# Substitutions in a nanobody against a DUF6894 protein

The target is a DUF6894 domain-containing protein from Methylobacteriaceae, or possibly one domain of it.

Target sequence: MPRYFFNVIDGTNLHDDEGTDLPDLETARCVAIRYAGALLEESGLRLRFGDTWHLEATDEARNVLFQLDFRVRPTP

Starting nanobody, numbered sequentially along the chain: QVQLVESGGGLVQAGGSLRLSCAASGRTSIVQSMGWFRQAPGKERESVAAINKVNGRTHYADSVKGRFTISRDNSKNTVYLQMNSLKPEDTAVYYCAAGIGLNLRNIDRYSYWGQGTQVTVSS

Predicted starting complex, target first:
Amino acid sequence: MPRYFFNVIDGTNLHDDEGTDLPDLETARCVAIRYAGALLEESGLRLRFGDTWHLEATDEARNVLFQLDFRVRPTP
Amino acid sequence: QVQLVESGGGLVQAGGSLRLSCAASGRTSIVQSMGWFRQAPGKERESVAAINKVNGRTHYADSVKGRFTISRDNSKNTVYLQMNSLKPEDTAVYYCAAGIGLNLRNIDRYSYWGQGTQVTVSS
């Protein structure tokens, strides 16, 4: 069963040094979205206009498999 | 919001057993890890055991491995800590904790905490 690592980058520095065994990439994507949503909900008051937030999913070799990006972007 | 309620603490003689329970309520769908931490007088709170709710993987502190077992009942959002072969050194307040992340070992990854239950192991 592949192991996935979920790291928060360029915002809060939450490093995943344990990883989690999940059956496939689709499952990893769903888990990452749930995790990101909960993190953003708990800390959303700290994100300001212009801030970016990234969650990176990697394999054991630290290859980036996918990334979730969130941005608070002001518009004219 | 997640609320955690511990139960099952008490006084026991060395070599004895206790089973702690932690019931989670509220917005439990965001919880992905649960665990037990303990704090003896004058010491820092330390990890005891934890479980990943997504895949069921567990972590144990070296000092309790082989003696303690963490388990869960997902139909009730409850985790258990079976403590066997208890030693006076296990005397502490035991806290249930829950986190939204999947990391089990790092205390800073746990956002929700119970009130604690006292475990006292007499010589």
């Amino acid at each position: 069963m592949p192991r996935y690592f979920f790291n928060v980058i360029d915002g809060t520095n939450l490093h995943d040094d344990e990883g989690t065994d999940l059956p496939d990439l689709e499952t990893a994507r769903c888990v990452a979205i749930r995790y990101a949503g909960a993190l953003l909900e708990e800390s959303g008051l700290r994100l300001r206009f212009g801030d970016t937030w990234h969650l990176e999913a990697t394999d054991e070799a630290r290859n980036v498999l996918f990334q979730l990006d969130f941005r608070v972007r002001p518009t004219p | 919001q997640v609320q955690l309620v511990e139960s099952g603490g008490g006084l026991v003689q060395a070599g004895g057993s206790l089973r702690l329970s932690c019931a989670a309520s509220g917005r439990t769908s965001i919880v992905q890890s649960m665990g037990w931490f303990r704090q003896a007088p004058g010491k820092e709170r330390e990890s005891v055991a934890a479980i990943n709710k997504v895949n069921g993987r567990t972590h144990y502190a070296d000092s309790v491995k082989g003696r303690f077992t963490i388990s869960r009942d997902n139909s009730k959002n409850t985790v258990y800590l079976q403590m066997n072969s208890l030693k006076p050194e296990d005397t502490a307040v035991y806290y249930c904790a829950a986190g939204i992340g999947l990391n089990l070992r790092n205390i800073d990854r746990y956002s929700y905490w119970g009130q604690g239950t006292q475990v006292t192991v007499s010589s």

All structures and binding outcomes here are computed predictions, and none has been measured in an experiment.

## Leu104Ile

Leu104, in the binder's CDR3 loop, makes a backbone hydrogen bond to target Glu18. Does Leu104Ile make the association less stable?

No, the predicted association becomes more stable, and this mutant becomes the running best. Ile104 makes the same bond, so the contacts do not explain the gain. A side chain that branches next to the backbone may help hold the loop in shape.

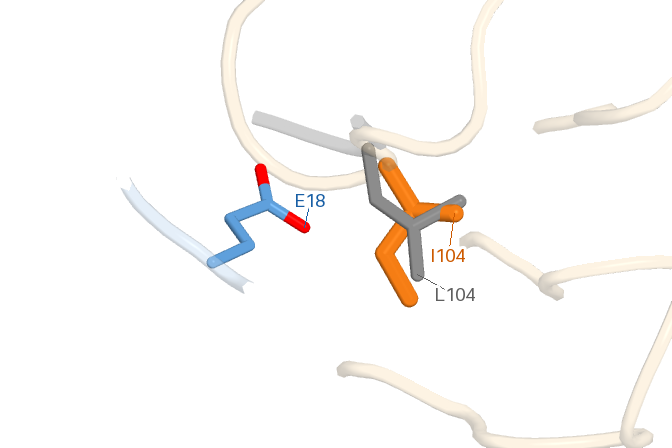
Leu104Ile beside target Glu18, with the old side chain in gray, the new one in orange and the target in blue. In every panel, a dashed line is a polar contact in that particular model; the text goes by what most predictions agree on, which may be fewer bonds.

## Ser33Ala

Ser33, in the binder's CDR1, has no lasting contact with the target. Should Ser33Ala be considered a gain-of-binding mutant?

No, its predicted effect is neutral, and serine stays. Alanine finds no steady partner either, which suggests that the hydroxyl matters little. A backbone hydrogen bond appears between binder Ser29 and target Arg34, without evident benefit.

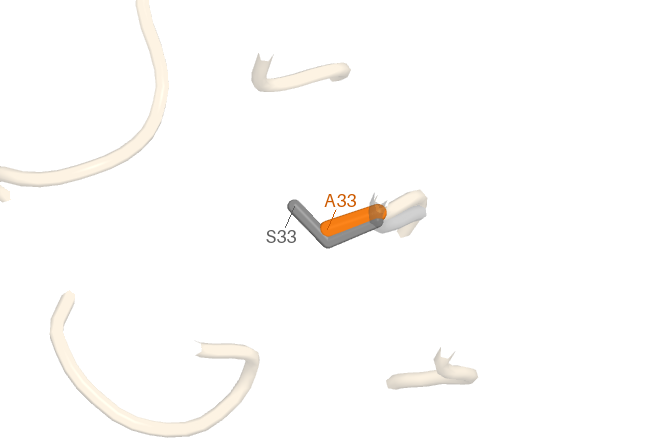
Ser33Ala, with no target residue near enough to be drawn.

## Asn103Gly

In CDR3, binder Asn103 hydrogen-bonds to target Asp16 and rests against target Glu18. How does Asn103Gly compare with the running best in affinity?

It falls short in predicted affinity and is dropped. Glycine only grazes Glu18 and loses the bond to Asp16, although binder Arg57 gains a salt bridge to target Asp21. Removing the side chain probably costs a useful polar contact and may loosen the loop.

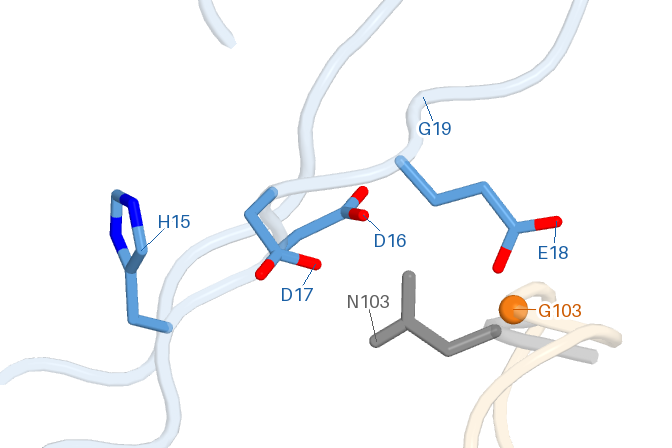
Asn103Gly beside the target stretch from His15 to Gly19.

## Ile30Leu

Binder Ile30, in CDR1, lies against Ala38 on a target helix. How, does Ile30Leu change binding?

It leaves predicted binding about as it is, so isoleucine stays. Leucine also touches Ala38, and binder Ser29 gains a backbone hydrogen bond to target Arg34. The two equally sized hydrophobic side chains seem to cover this spot similarly well.

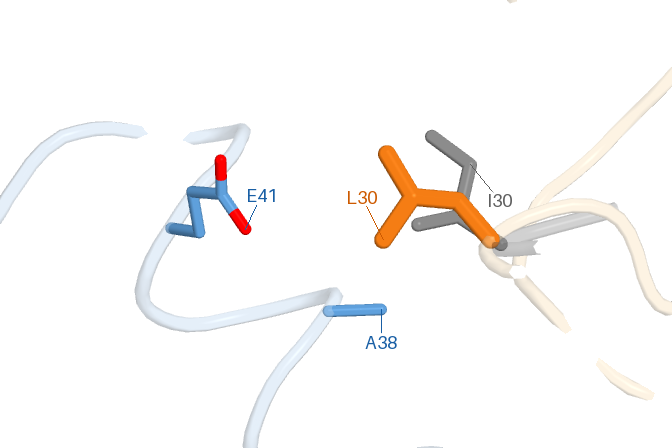
Ile30Leu with target Ala38 and Glu41.

## Ile104Asn

Binder Ile104 holds target Glu18 through a backbone hydrogen bond. Would you keep the Ile104Asn mutant or drop it?

Drop it; predicted binding suffers badly. The binder can no longer be placed reliably on the target, so its contacts cannot be read. Asparagine offers the same backbone atoms, which suggests that a hydrophobic side chain is needed here to support the shape of CDR3.

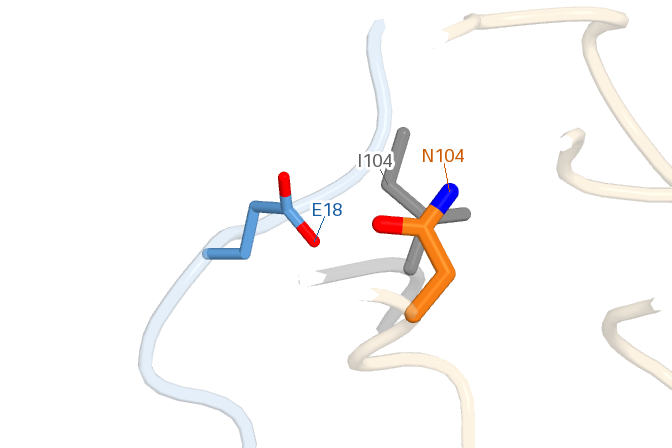
Ile104Asn with target Glu18.

## Asn103His

Binder Asn103 has a hydrogen bond to target Asp16 and leans on target Glu18. Does Asn103His make the association less stable?

Yes, the modelled association becomes less stable, and asparagine stays. Histidine touches both residues, bonds to Asp16 and adds a hydrogen bond to the backbone of target His15, so the contacts do not account for the loss. Since glycine also fares worse, a compact polar side chain may fit best.

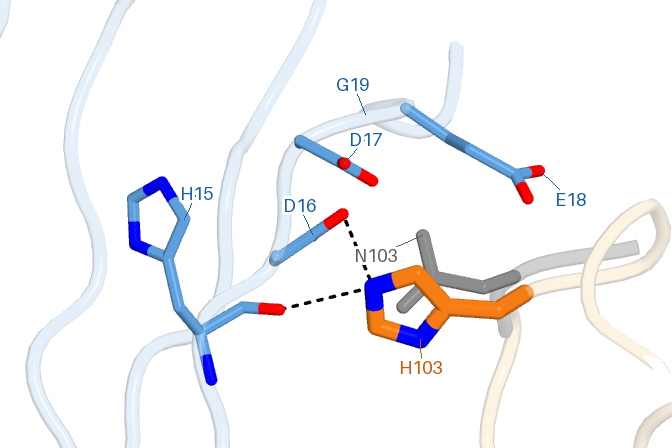
Asn103His beside target residues His15 through Gly19.

## Gly101Ile

Gly101, in the binder's CDR3, only brushes target Tyr35. Should Gly101Ile be considered a gain-of-binding mutant?

Yes, it is predicted to gain binding, and the substitution joins Leu104Ile in the running best. Ile101 reaches target Leu14, probably burying hydrophobic surface that glycine leaves open.

The wider interface shifts too. Binder Arg27, Gln32 and Val54 gain contacts with target Glu41, Tyr35 and Val31, respectively. Binder Ile100 and Leu102 lose theirs with target Ala38 and Val31, and binder Asn103 gives up its bond to target Asp16.

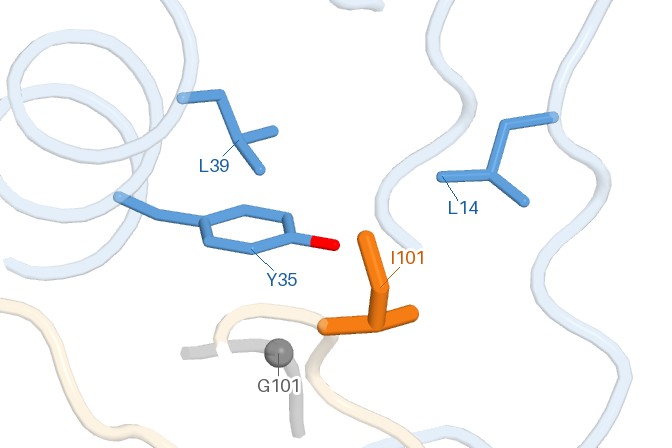
Gly101Ile with target Leu14, Tyr35 and Leu39.

## Ile30Trp

Binder Ile30 now touches target Ala38 and Glu42. How does Ile30Trp compare with the running best in affinity?

It falls far short in predicted affinity and is discarded. Tryptophan spreads over target Gly37, Ala38 and Glu41, while binder Leu102 loses its backbone hydrogen bond to target Tyr35. Leucine is tolerated at position 30, so bulk is the likely problem: the large ring may shift the binder against the helix.

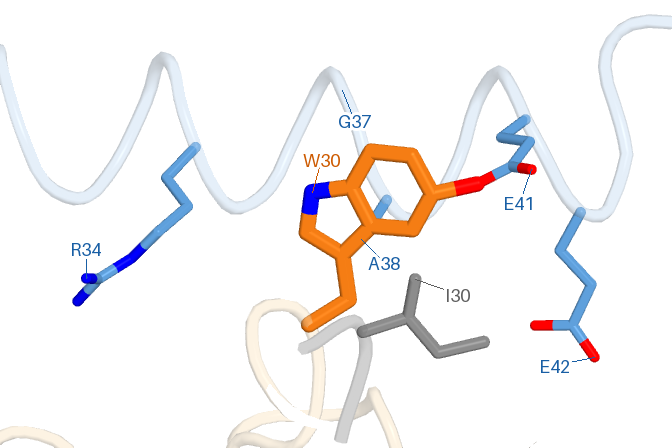
Ile30Trp with target Arg34, Gly37, Ala38, Glu41 and Glu42.

## Arg57Leu

Arg57, in the binder's CDR2, sits near another positive charge, target Arg3. What does Arg57Leu do to binding?

It erodes predicted binding, so arginine stays. Leucine removes the pairing of like charges but makes no lasting target contact. Arginine's reach and charge may be worth more near the target's acidic loop than any repulsion from Arg3 costs.

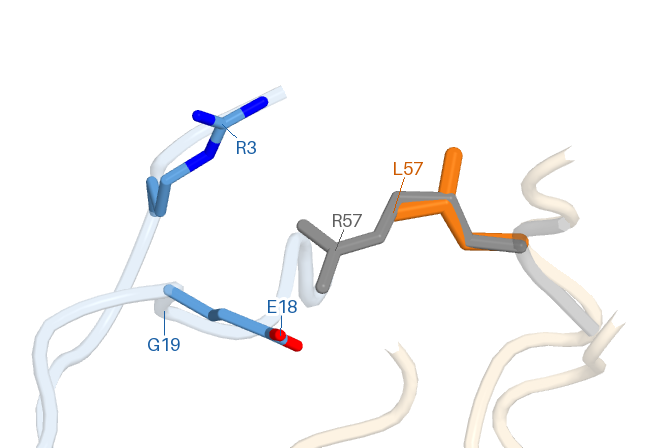
Arg57Leu with target Arg3, Glu18 and Gly19.

## Leu102Trp

In CDR3, binder Leu102 nestles against target Phe6 and Tyr35, with a backbone hydrogen bond to the latter. Would you keep Leu102Trp or drop it?

Drop it; modelled binding suffers severely. No dependable arrangement of the complex emerges, leaving the new contacts unknown. The space beside these aromatic residues is plausibly too tight for tryptophan.

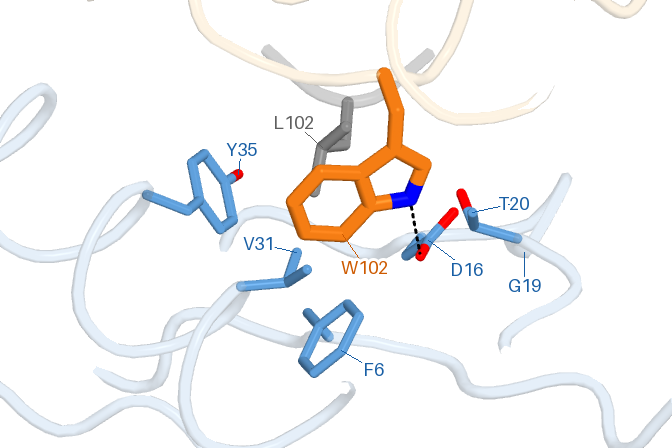
Leu102Trp with target Phe6, Asp16, Gly19, Thr20, Val31 and Tyr35.

## Asn55Asp

Binder Asn55, in CDR2, touches target Thr20 and hydrogen-bonds to the backbone of target Asp21. Does Asn55Asp make the association less stable?

No, the computed association becomes more stable, and the substitution is carried into the running best. Aspartate keeps both contacts and also presses against Asp21, despite their shared negative charge. Elsewhere, binder Arg27 loses packing against target Glu41, and binder Asn103 and Tyr112 lose hydrogen bonds to target Asp17 and Glu42. The closer fit may help, but the contacts do not readily explain the gain.

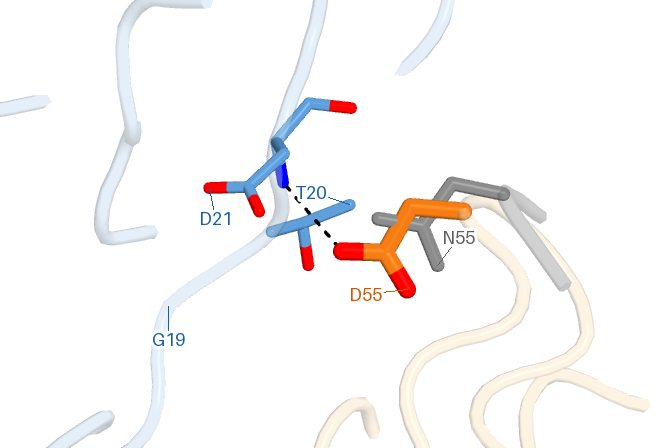
Asn55Asp with target Gly19, Thr20 and Asp21.

## Asp55Gln

Binder Asp55 sits against target Thr20 and Asp21, bonding to the latter's backbone. Should Asp55Gln be considered a gain-of-binding mutant?

No, it is predicted to lose a great deal of binding, and aspartate stays. Glutamine trades those contacts for one with target Leu22. Binder Asn52 and Asn103 lose hydrogen bonds to target Thr20 and Glu18, and binder Ile101 moves from target Leu14 to Tyr35. Regained contacts with target Glu41 and Glu42 do not compensate. Glutamine, longer than asparagine or aspartate, probably overshoots the backbone that both of them reach.

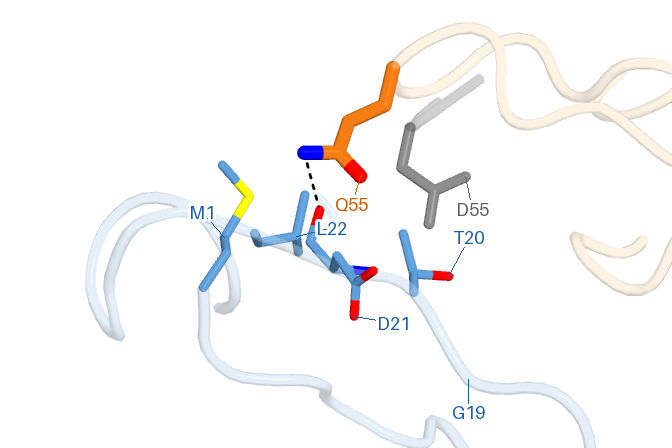
Asp55Gln with target Met1 and Gly19 through Leu22.

## Arg105Lys

In CDR3, binder Arg105 lies along target Glu18 and makes a backbone hydrogen bond to it. How does Arg105Lys compare with the running best in affinity?

It matches the running best closely in predicted affinity, so arginine is retained. Lysine preserves both contacts, suggesting that either long, positive side chain serves beside this glutamate.

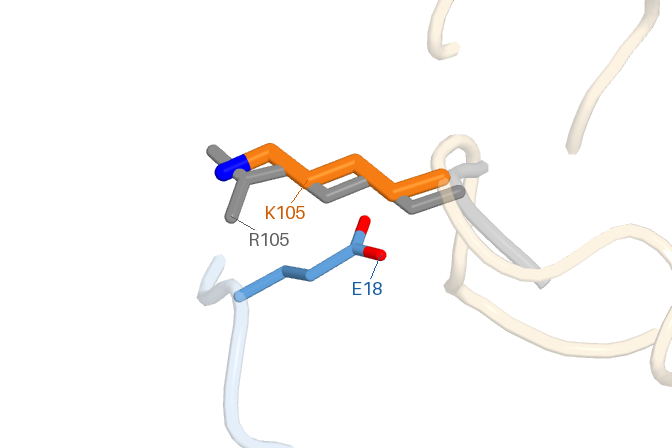
Arg105Lys with target Glu18.

## Ile104Val

Binder Ile104 still meets target Glu18 through a backbone hydrogen bond. Briefly, how does Ile104Val change binding?

It leaves predicted binding essentially as it is, and isoleucine stays. Valine keeps the bond. Like isoleucine, it is hydrophobic and branches at the beta carbon, a combination that leucine and asparagine lack and that may steady the loop.

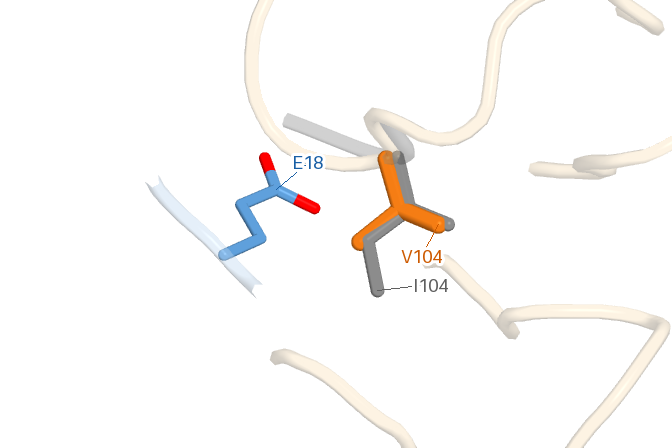
Ile104Val with target Glu18.

## Val54Ile

Binder Val54, in CDR2, fits against target Thr20 and Val31. Would you keep Val54Ile or drop it?

Either would do; predicted binding hardly shifts, and the running best keeps valine. Isoleucine touches the same residues, so there appears to be room for its extra carbon but little reward.

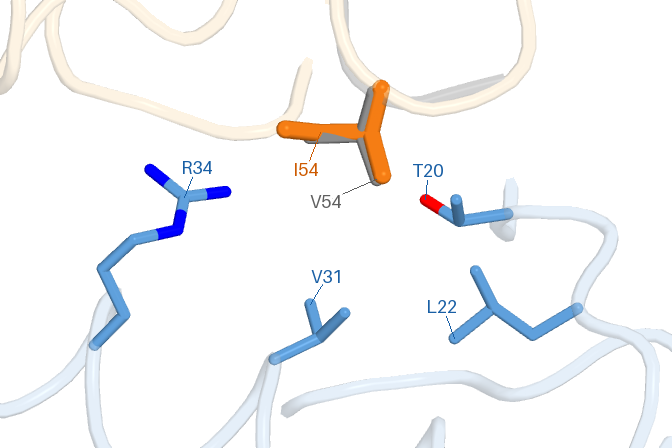
Val54Ile with target Thr20, Leu22, Val31 and Arg34.

## Leu102Val

Binder Leu102 contacts target Phe6 and Tyr35 and has a backbone hydrogen bond to Tyr35. Does Leu102Val make the association less stable?

Yes, the predicted association becomes far less stable, and leucine stays. Valine touches target Asp16 and Tyr35 but loses Phe6 and the hydrogen bond. Binder Ile101 also leaves target Leu14, while binder Asn103 gains a bond to target Asp17. Valine seems too short for a site where tryptophan seems too large.

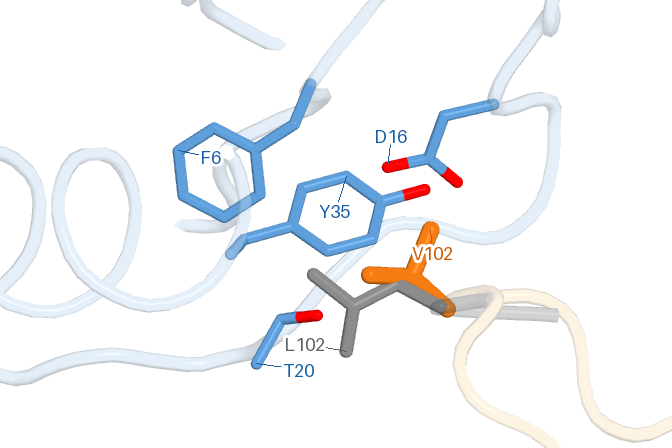
Leu102Val with target Phe6, Asp16, Thr20 and Tyr35.

## Asn52Arg

Binder Asn52, in CDR2, hydrogen-bonds to target Thr20. Should Asn52Arg be considered a gain-of-binding mutant?

No, predicted binding drops sharply, and asparagine stays. On the target, arginine forms a salt bridge with Glu18, bonds to the Gly19 backbone and touches Thr20. Binder Asn103 and Tyr112 also gain bonds to target Asp17 and Glu42. However, binder Val54 loses Thr20, and binder Asp55 loses its bond to the target Asp21 backbone. The long side chain probably pries CDR2 out of its close fit.

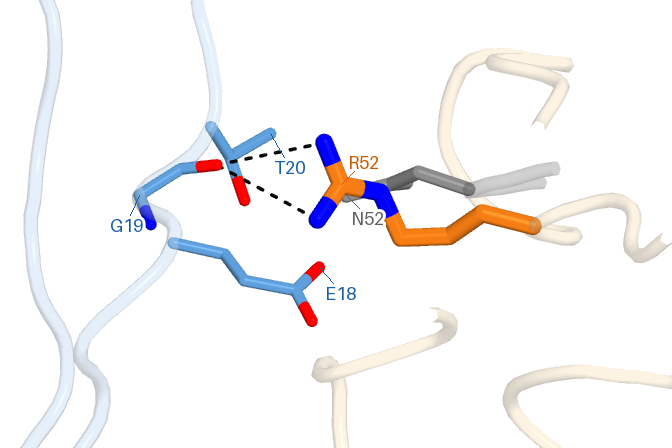
Asn52Arg with target Glu18, Gly19 and Thr20.

## Asn55Asp, Gly101Ile and Leu104Ile together

The best design overall carries these three substitutions. It is predicted to bind far better than the starting nanobody, and its interface is modelled with confidence.

Final sequence: QVQLVESGGGLVQAGGSLRLSCAASGRTSIVQSMGWFRQAPGKERESVAAINKVDGRTHYADSVKGRFTISRDNSKNTVYLQMNSLKPEDTAVYYCAAGIILNIRNIDRYSYWGQGTQVTVSS

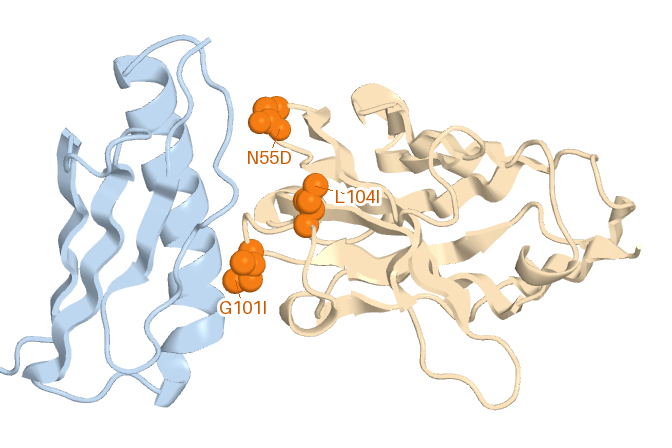
The whole final complex, with the target in pale blue, the binder in pale orange and the side chains that differ from the start as orange spheres.

What does this target want from a binder? The predictions favor a CDR3 that covers the target's hydrophobic residues with aliphatic side chains: binder Ile100 on Leu39, Ile101 on Leu14, and Leu102 against Phe6 and Tyr35. The next binder positions hold target Glu18, largely through backbone hydrogen bonds. They do best with asparagine at 103, isoleucine or valine at 104, and arginine or lysine at 105.

In the binder's CDR2, the predictions favor a close fit along target Thr20 and Asp21, with short polar side chains at 52 (asparagine) and 55 (aspartate), valine or isoleucine at 54, and arginine at 57. In CDR1, isoleucine or leucine at 30 suits target Ala38.

They disfavor tryptophan at binder positions 30 and 102, valine at 102, glycine or histidine at 103, a polar asparagine at 104, leucine at 57, and the longer side chains tried at 52 and 55. An added hydrogen bond or salt bridge appears to be worth little here if it disturbs the surrounding fit.